# Substitutions in a minibinder against the sulfurtransferase subunit TusC

Target, sulfurtransferase complex subunit TusC from a Gammaproteobacteria bacterium: METKRILFLLRHSPYGSNRAVEAAESALVAGVFEQEVSVLFKDDGVWQLVSAQDGHALGTRTVGKVLGALPEYDVEQLFVCESSLEARRLTAADLVLDAQPLGDAEQQALLARQHVVVSD

Starting binder, 70 residues: SNVIIIDFQYDDDRNFNSTLIITDPDGDEYVVTVTEEEMEEYYDGEKIVTVDGKEITLIFLGKLVIATVN

Computed backbone of the complex, before any changes:
Amino acid sequence: METKRILFLLRHSPYGSNRAVEAAESALVAGVFEQEVSVLFKDDGVWQLVSAQDGHALGTRTVGKVLGALPEYDVEQLFVCESSLEARRLTAADLVLDAQPLGDAEQQALLARQHVVVSD
Amino acid sequence: SNVIIIDFQYDDDRNFNSTLIITDPDGDEYVVTVTEEEMEEYYDGEKIVTVDGKEITLIFLGKLVIATVN
Repeated sequence: METKRILFLLRHSPYGSNRAVEAAESALVAGVFEQEVSVLFKDDGVWQLVSAQDGHALGTRTVGKVLGALPEYDVEQLFVCESSLEARRLTAADLVLDAQPLGDAEQQALLARQHVVVSD
Repeated sequence: SNVIIIDFQYDDDRNFNSTLIITDPDGDEYVVTVTEEEMEEYYDGEKIVTVDGKEITLIFLGKLVIATVN
């Protein structure tokens, strides 16, 4: 099977549904199958990069475990939408993972490099 | 470019790759349903389907399915 460049576009909050953890697990699976994986957090997906703020955020801890495992499978290209952070009054200091902030033009260039974009 | 955007459908208790909404570079949408049996059969393989006259290659990465449009 030919190696594909796959971008996972994660737009949903880790709270209230399994969408975030399932999308993160899909990125992990693609890494297990040795694809070239990138992840872009956008819109409410940026909350996946922020540590849980209360003791009942079990879903956010589960997503954090999956995201923390990504480097073990060579998934190290993590990006975050700069305007999505700004809209939520978040900064790099608020993030628990090293995700590179990208502006709109950089995001467009990132998308153009991919064979496949998987959106949650 | 050959950028294909796949929108996952998630059910709370179901496989998140059951239905794929595939948007090709021209902006045309194709809907492909994948059964659990197909995921098991094509675990680490490819399947070509035709939707509305377009050949779509489904690529199975375990329980994850991605697609390219020919």

In the starting model, the binder's first strand paired with a target strand through backbone hydrogen bonds to Val117 and Ser119. Nearby, binder Leu64 and Ile66 covered a largely nonpolar surface formed by target Ile6, Phe8, Ser26, Ala30 and Val116. Binder Tyr43, Asp44 and Leu61 gathered around Phe33 on a target helix.

Every structure and binding outcome described here was predicted by computation, and none was measured. Each variant was built on the best design so far, the incumbent, and compared with it.

## G62I

Binder Gly62 sat in a loop and grazed target Phe33. Relative to the incumbent, G62I greatly weakened the predicted association and was dropped.

The variant could not be placed reliably on the target. Glycine permits backbone angles that a β-branched residue disfavors, so isoleucine may have distorted the loop or simply lacked room.

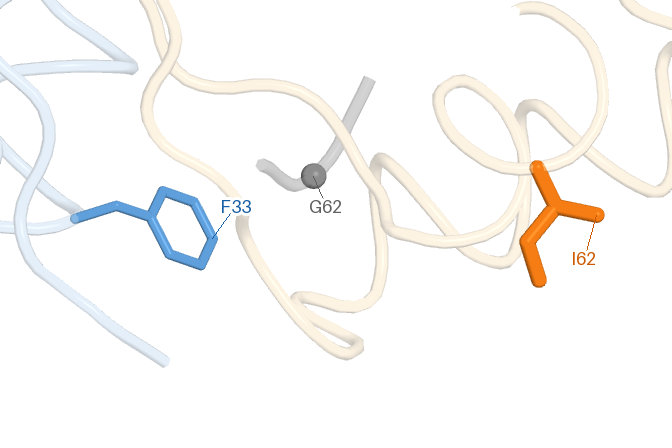
G62I laid onto the earlier pose near target Phe33, with the old side chain gray, the new one orange and target residues blue. Each close-up shows one of several predicted models, with close polar atoms joined by dashes; the text follows the consensus of the predictions, so the two can differ.

## G45K

Binder Gly45, in strand 4, made marginal contact with target Met1. The G45K mutant looked like an improvement in the predictions and became the incumbent.

Lys45 still only brushed Met1, but binder Lys63 gained a salt bridge to target Glu25. The benefit may have been indirect, since lysine generally supports a strand better than glycine does.

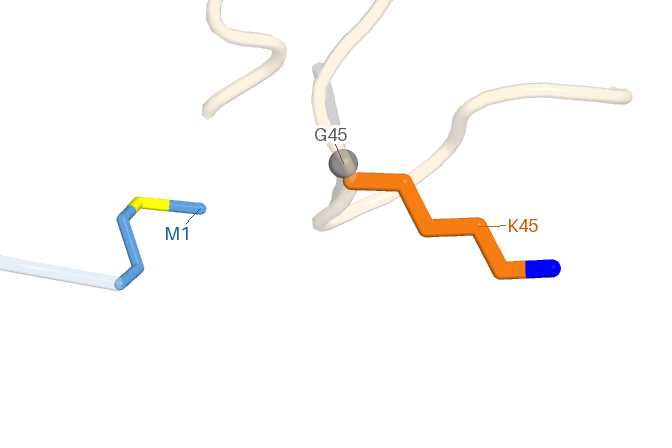
G45K beside target Met1.

## I4V

Binder Ile4, in strand 1, formed backbone hydrogen bonds with target His115 and Val117. I4V on the binder left predicted binding about level with the incumbent, and isoleucine stayed.

Valine preserved those bonds, while binder Phe8 added contact with target Ser26 and a backbone hydrogen bond to Ser119, with no net benefit. Position 4 probably contributed mainly through its backbone.

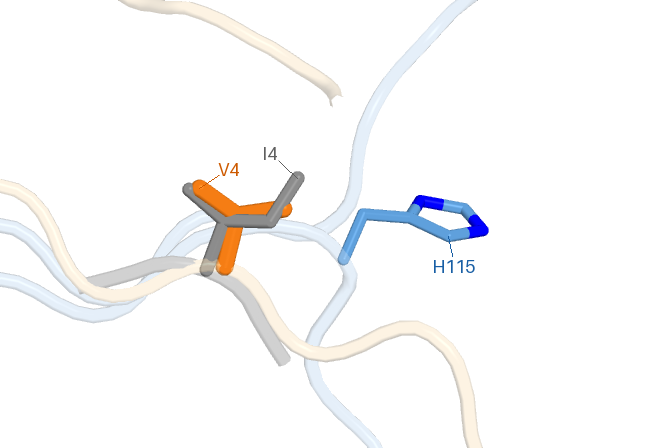
I4V beside target His115.

## R14G

Binder Arg14 lay in a loop without any persistent target contact. With R14G, the target was predicted to be held far more weakly, and the variant was set aside.

Gly14 made no lasting contact either, but the binder shifted. Its Ile4 lost the pairing with target His115 and Val117, and its Val3 left Ala112. New contacts, including a salt bridge from binder Glu46 to target Lys4, did not compensate. A looser loop may have altered how the binder sat.

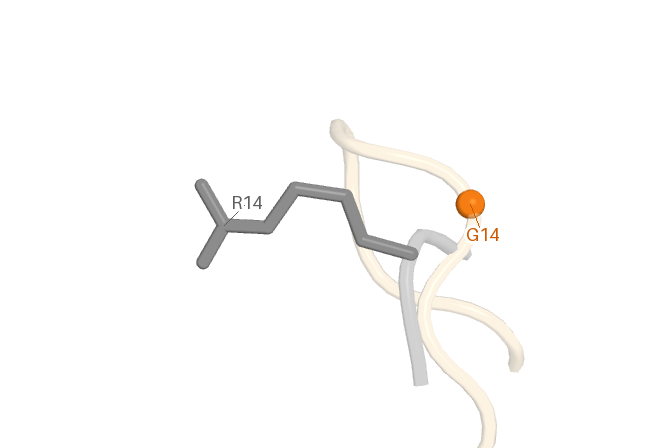
R14G with the old binder laid onto the new pose and no target residue near enough to draw.

## D7S+Y10T+L61V

Binder Asp7 in strand 1 skimmed target Arg11, Ser119 and Asp120. The loop residue Tyr10 rested on target Glu22, and Leu61 in strand 5 on target Met1 and Phe33. Together, the substitutions greatly weakened the modelled association, so the incumbent stood.

No dependable binding arrangement emerged. All three side chains became smaller, which plausibly removed packing, but this variant could not apportion the loss.

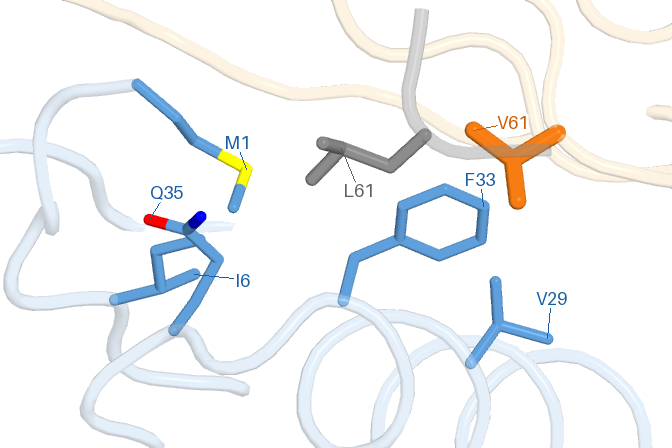
L61V among target Met1, Ile6, Val29, Phe33 and Gln35.

## Y43K+L61F+L64Y

Binder Tyr43, in a loop, lightly touched target Phe33, and Leu61 lay against target Met1 and Phe33. Binder Leu64, in strand 6, met target Phe8, Ser26 and Ala30. The triple mutant looked like a large step backward in the predictions and was discarded.

Its placement was too uncertain to assign contacts. Aromatic rings may have crowded the spaces that the leucines filled, although Y43K could also have contributed.

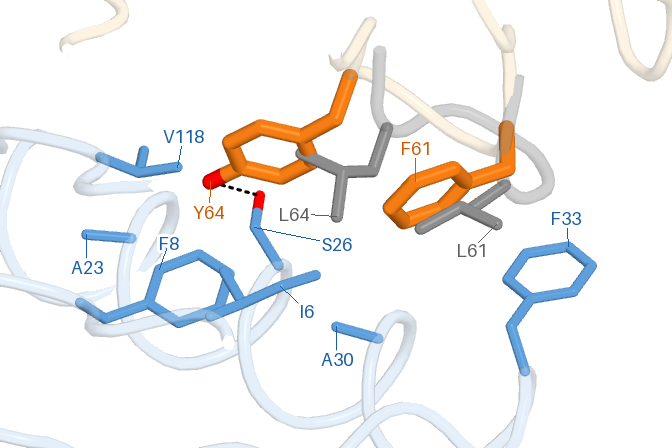
L64Y and L61F with target Ile6, Phe8, Ala23, Ser26, Ala30, Phe33 and Val118.

## V3Y+I4L+F8V

Binder Val3, just before strand 1, contacted target Ala112 and Val117. Within the strand, Ile4 paired with target His115 and Val117, and Phe8 leaned on target Val118. These substitutions left computed binding essentially flat and were not carried forward.

Tyr3 contacted target Leu111 and Val117, Leu4 paired only with Val117, and Val8 scarcely reached Val118 and Ser119. Binder Leu61 gained contact with target Gln35. The segment appeared tolerant, though gains and losses may have cancelled.

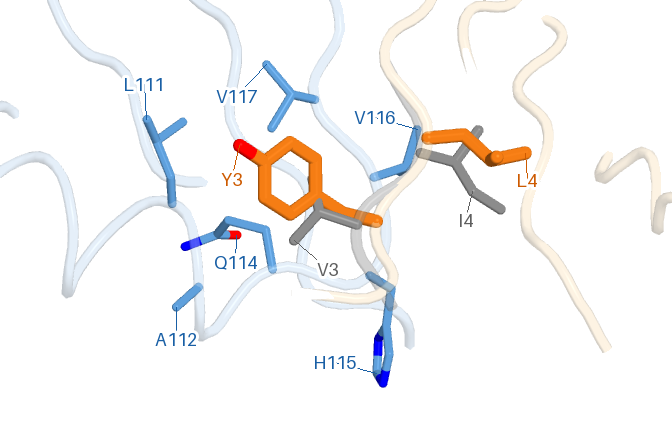
V3Y and I4L near target Leu111, Ala112 and Gln114 through Val117.

## V3P+R14G+T68E

Binder Val3 lay against target Ala112 and Val117, Arg14 had no regular partner, and Thr68 in strand 6 only grazed target Lys4 and Val116. With V3P+R14G+T68E, the target was predicted to be held far more tightly. All three substitutions joined G45K in the incumbent.

Glu68 formed a salt bridge with target Lys4, which also gained contact with binder Ile66. Pro3 settled against target Gln114, Val116 and Val117, and Gly14 brushed the region around target Asn18. Binder Ile6 moved from target Val116 to Val118, and Tyr10 reached target Arg19.

Charge pairing and a stiffer entry into strand 1 were both plausible causes, but neither was isolated here. R14G alone had been strongly unfavorable, so its cost was either outweighed or dependent on context.

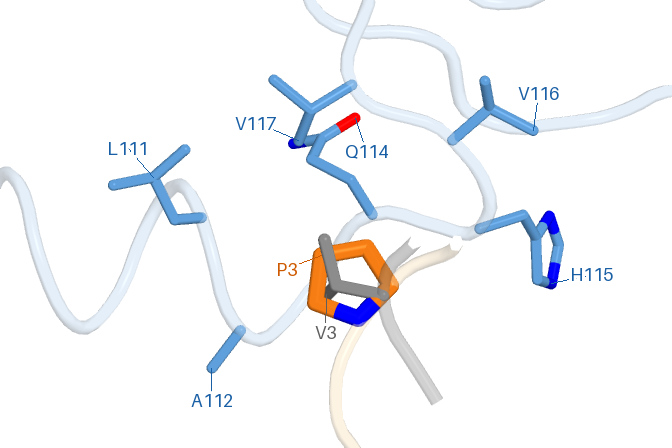
V3P near target Leu111, Ala112 and Gln114 through Val117.

## S1D+I5V+I6H

The binder's terminal Ser1 and strand 1 residue Ile5 lightly touched target Ala112 and Val117, respectively. Binder Ile6 paired with target Val117 and Ser119 and rested on Val118. Relative to the incumbent, the combination sharply weakened the predicted association and was rejected.

His6 kept those contacts, Asp1 and Val5 remained peripheral, and binder Tyr10 lost target Arg19. Polar histidine may have suited the valine surface poorly, but the contacts explained little of so large a loss.

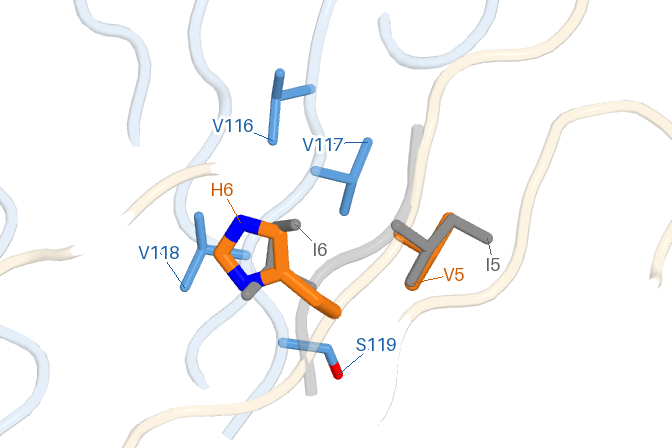
I6H and I5V along target Val116, Val117, Val118 and Ser119.

## K47L

Binder Lys47, in strand 4, had no sustained contact with the target. The K47L mutant looked like a step backward in the predictions, so lysine stayed.

Leu47 also remained outside the interface. Binder Ile6 slipped from target Val118 to Val116, and Tyr43 lost target Phe33. The contacts did not reveal how replacing a charge with a hydrophobic group caused this.

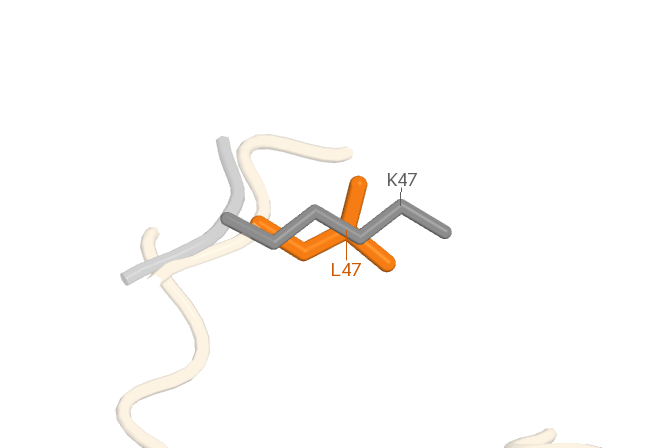
K47L, with no target residue close enough to show.

## N15T

Binder Asn15, in a loop, hydrogen-bonded to target Asn18. N15T on the binder brought predicted binding down, and the incumbent was kept.

Thr15 had no stable target contact, and binder Ile6 and Tyr43 changed as they had with K47L. Threonine can form hydrogen bonds, but its hydroxyl probably lacked the reach of the asparagine amide.

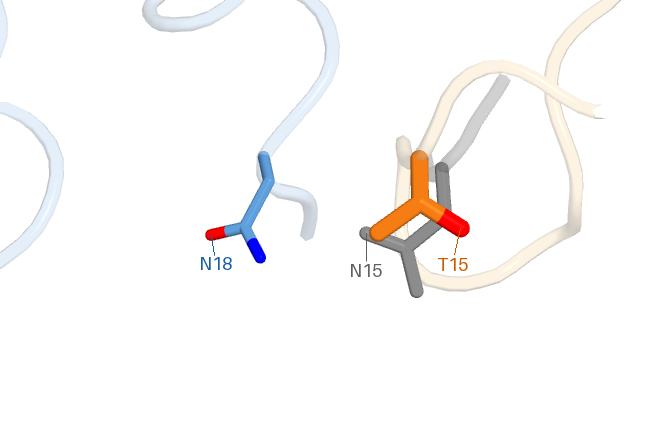
N15T beside target Asn18.

## E46M

Binder Glu46, in strand 4, did not consistently touch the target. Had E46M been adopted, the predicted hold on the target would have been weaker, so glutamate remained.

Met46 just reached target Met1, and binder Ile6 again traded target Val118 for Val116. The cause was unclear, although this too exchanged a charge on strand 4 for a nonpolar side chain.

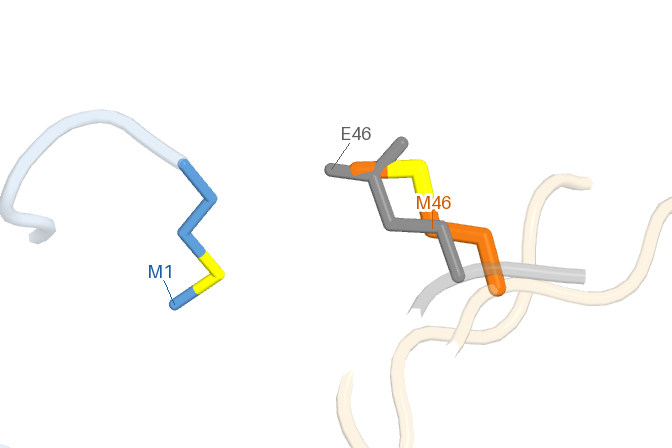
E46M beside target Met1.

## E68P

Binder Glu68 lay along target Lys4 and formed a salt bridge with it. Relative to the incumbent, E68P greatly weakened the computed association and was dropped.

Pro68 had no lasting target contact, binder Ile66 also lost Lys4, and binder Ile6 returned to target Val116. This supported a role for the salt bridge. However, proline lacks a backbone amide hydrogen and may also have disrupted strand 6.

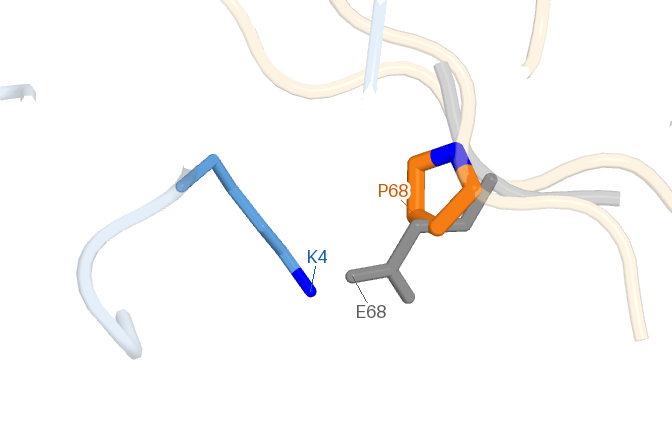
E68P beside target Lys4.

## L61V

Binder Leu61 contacted both target Met1 and Phe33. Frankly, the L61V mutant looked like a major setback in the predictions, and leucine was retained.

Val61 still touched both partners, but binder Asp44 lost target Phe33 and binder Ile6 shifted to target Val116. The shorter, β-branched side chain probably filled the site less well. Its effect alone suggested that it had contributed to the D7S+Y10T+L61V result.

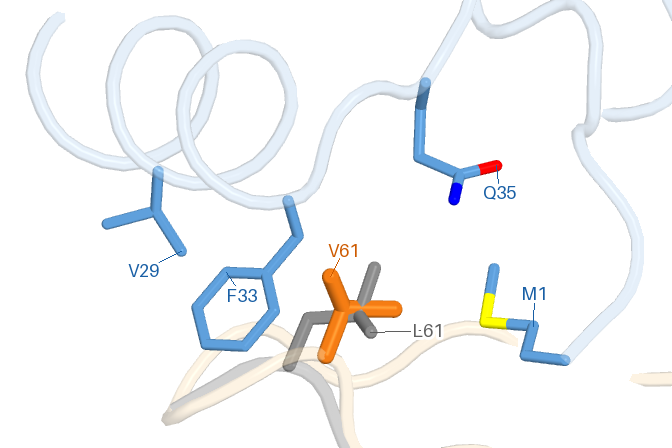
L61V among target Met1, Val29, Phe33 and Gln35.

## F8P

Binder Phe8, in strand 1, rested against target Val118. F8P on the binder brought predicted binding up, making this variant the incumbent.

Pro8 kept the Val118 contact, and no change in contacts explained the gain. As the earlier combination containing F8V had hinted, the aromatic ring seemed dispensable. Proline may have held the backbone in a shape suited to binding.

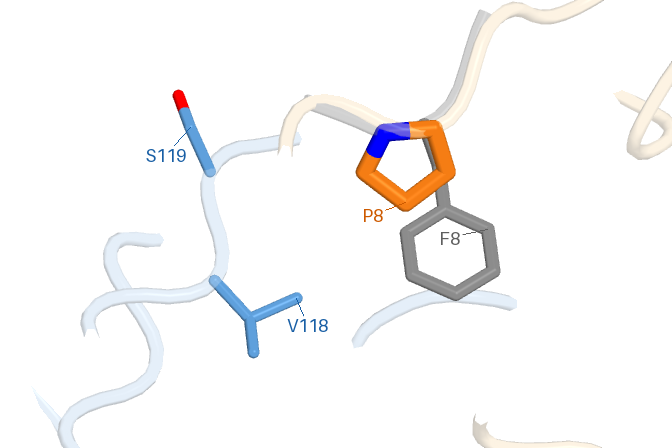
F8P beside target Val118 and Ser119.

## D7N+Y10H+L64W

Binder Asp7 hydrogen-bonded to target Ser119, Tyr10 lay against target Arg19 and Asp120, and Leu64 against target Phe8 and Ala30. With all three replaced, the target was expected to be held far more weakly, and the incumbent stood.

The prediction gave no trustworthy complex. Tryptophan may have been too bulky at position 64, as suspected for tyrosine, but neither was tested alone.

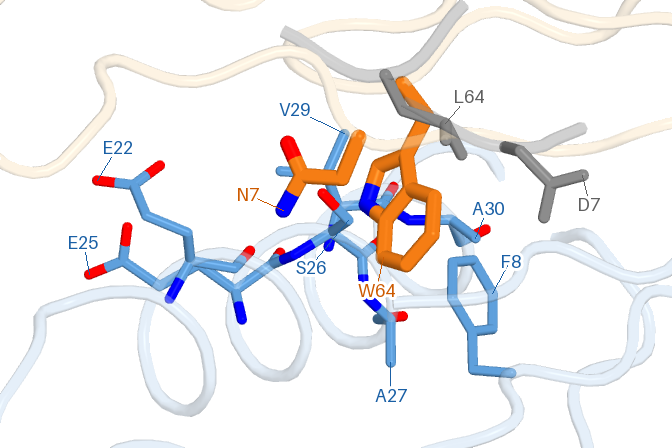
L64W and D7N laid onto the earlier pose, near target residues including Phe8, Glu22, Ser26 and Ala30.

## Y10R+D44K+L61M

Binder Tyr10 contacted target Arg19 and Asp120, Asp44 in strand 4 touched target Phe33, and Leu61 met target Met1 and Phe33. Relative to the incumbent, these substitutions severely weakened the predicted association and were not kept.

No binding position could be assigned with confidence. Arg10 might have been repelled by target Arg19, or Lys44 and Met61 might have disturbed the packing around Phe33.

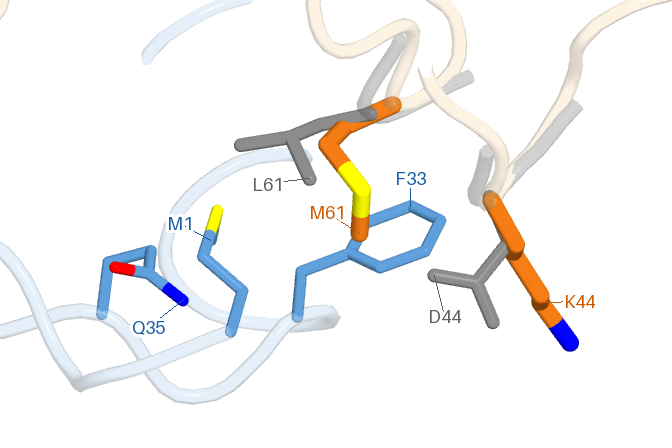
L61M and D44K laid onto the earlier pose, with target Met1, Phe33 and Gln35.

## The final design: V3P+F8P+R14G+G45K+T68E

The best design carried five substitutions, ranked far above the start in predicted binding and had a confidently modelled interface.

Final binder: SNPIIIDPQYDDDGNFNSTLIITDPDGDEYVVTVTEEEMEEYYDKEKIVTVDGKEITLIFLGKLVIAEVN

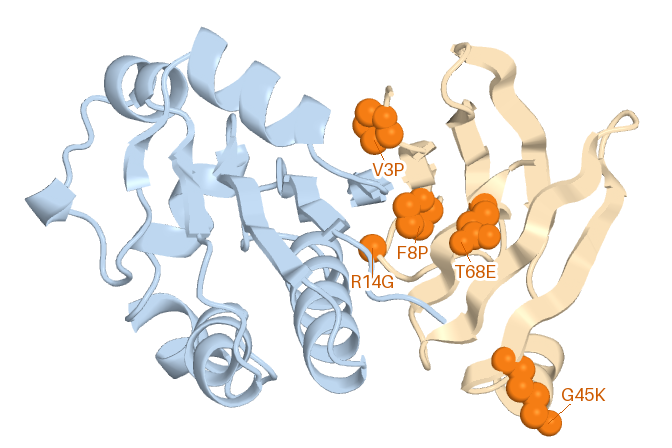
The final complex, with the target pale blue, the binder pale orange and side chains that differ from the start as orange spheres.

## What TusC wanted from a binder

The predictions favored strand pairing from binder Ile4 and Ile6 to target His115, Val117 and Ser119. Position 4 tolerated another aliphatic residue, while nonpolar Ile6 and Pro8 covered target Val118. Pro3 fitted the entry to the strand, though its individual value was unknown.

On the adjoining nonpolar surface, the models favored leucine at binder position 61, against target Met1 and Phe33, supported by aliphatic Leu64 and Ile66. At the polar edges, they favored acidic Glu68 opposite target Lys4 and the Asn15 amide opposite target Asn18. The best design also paired Lys63 with target Glu22 and Glu25, and preferred lysine to glycine at position 45.

The predictions argued against valine at binder position 61, isoleucine in place of Gly62, threonine at 15, proline at 68 and nonpolar replacements for Glu46 or Lys47. Gly14 was favored only alongside Pro3 and Glu68. Aromatics at 64, histidine at 6 and replacements for Asp7, Tyr10, Tyr43 or Asp44 also warranted caution, although each appeared only within an unfavorable combination.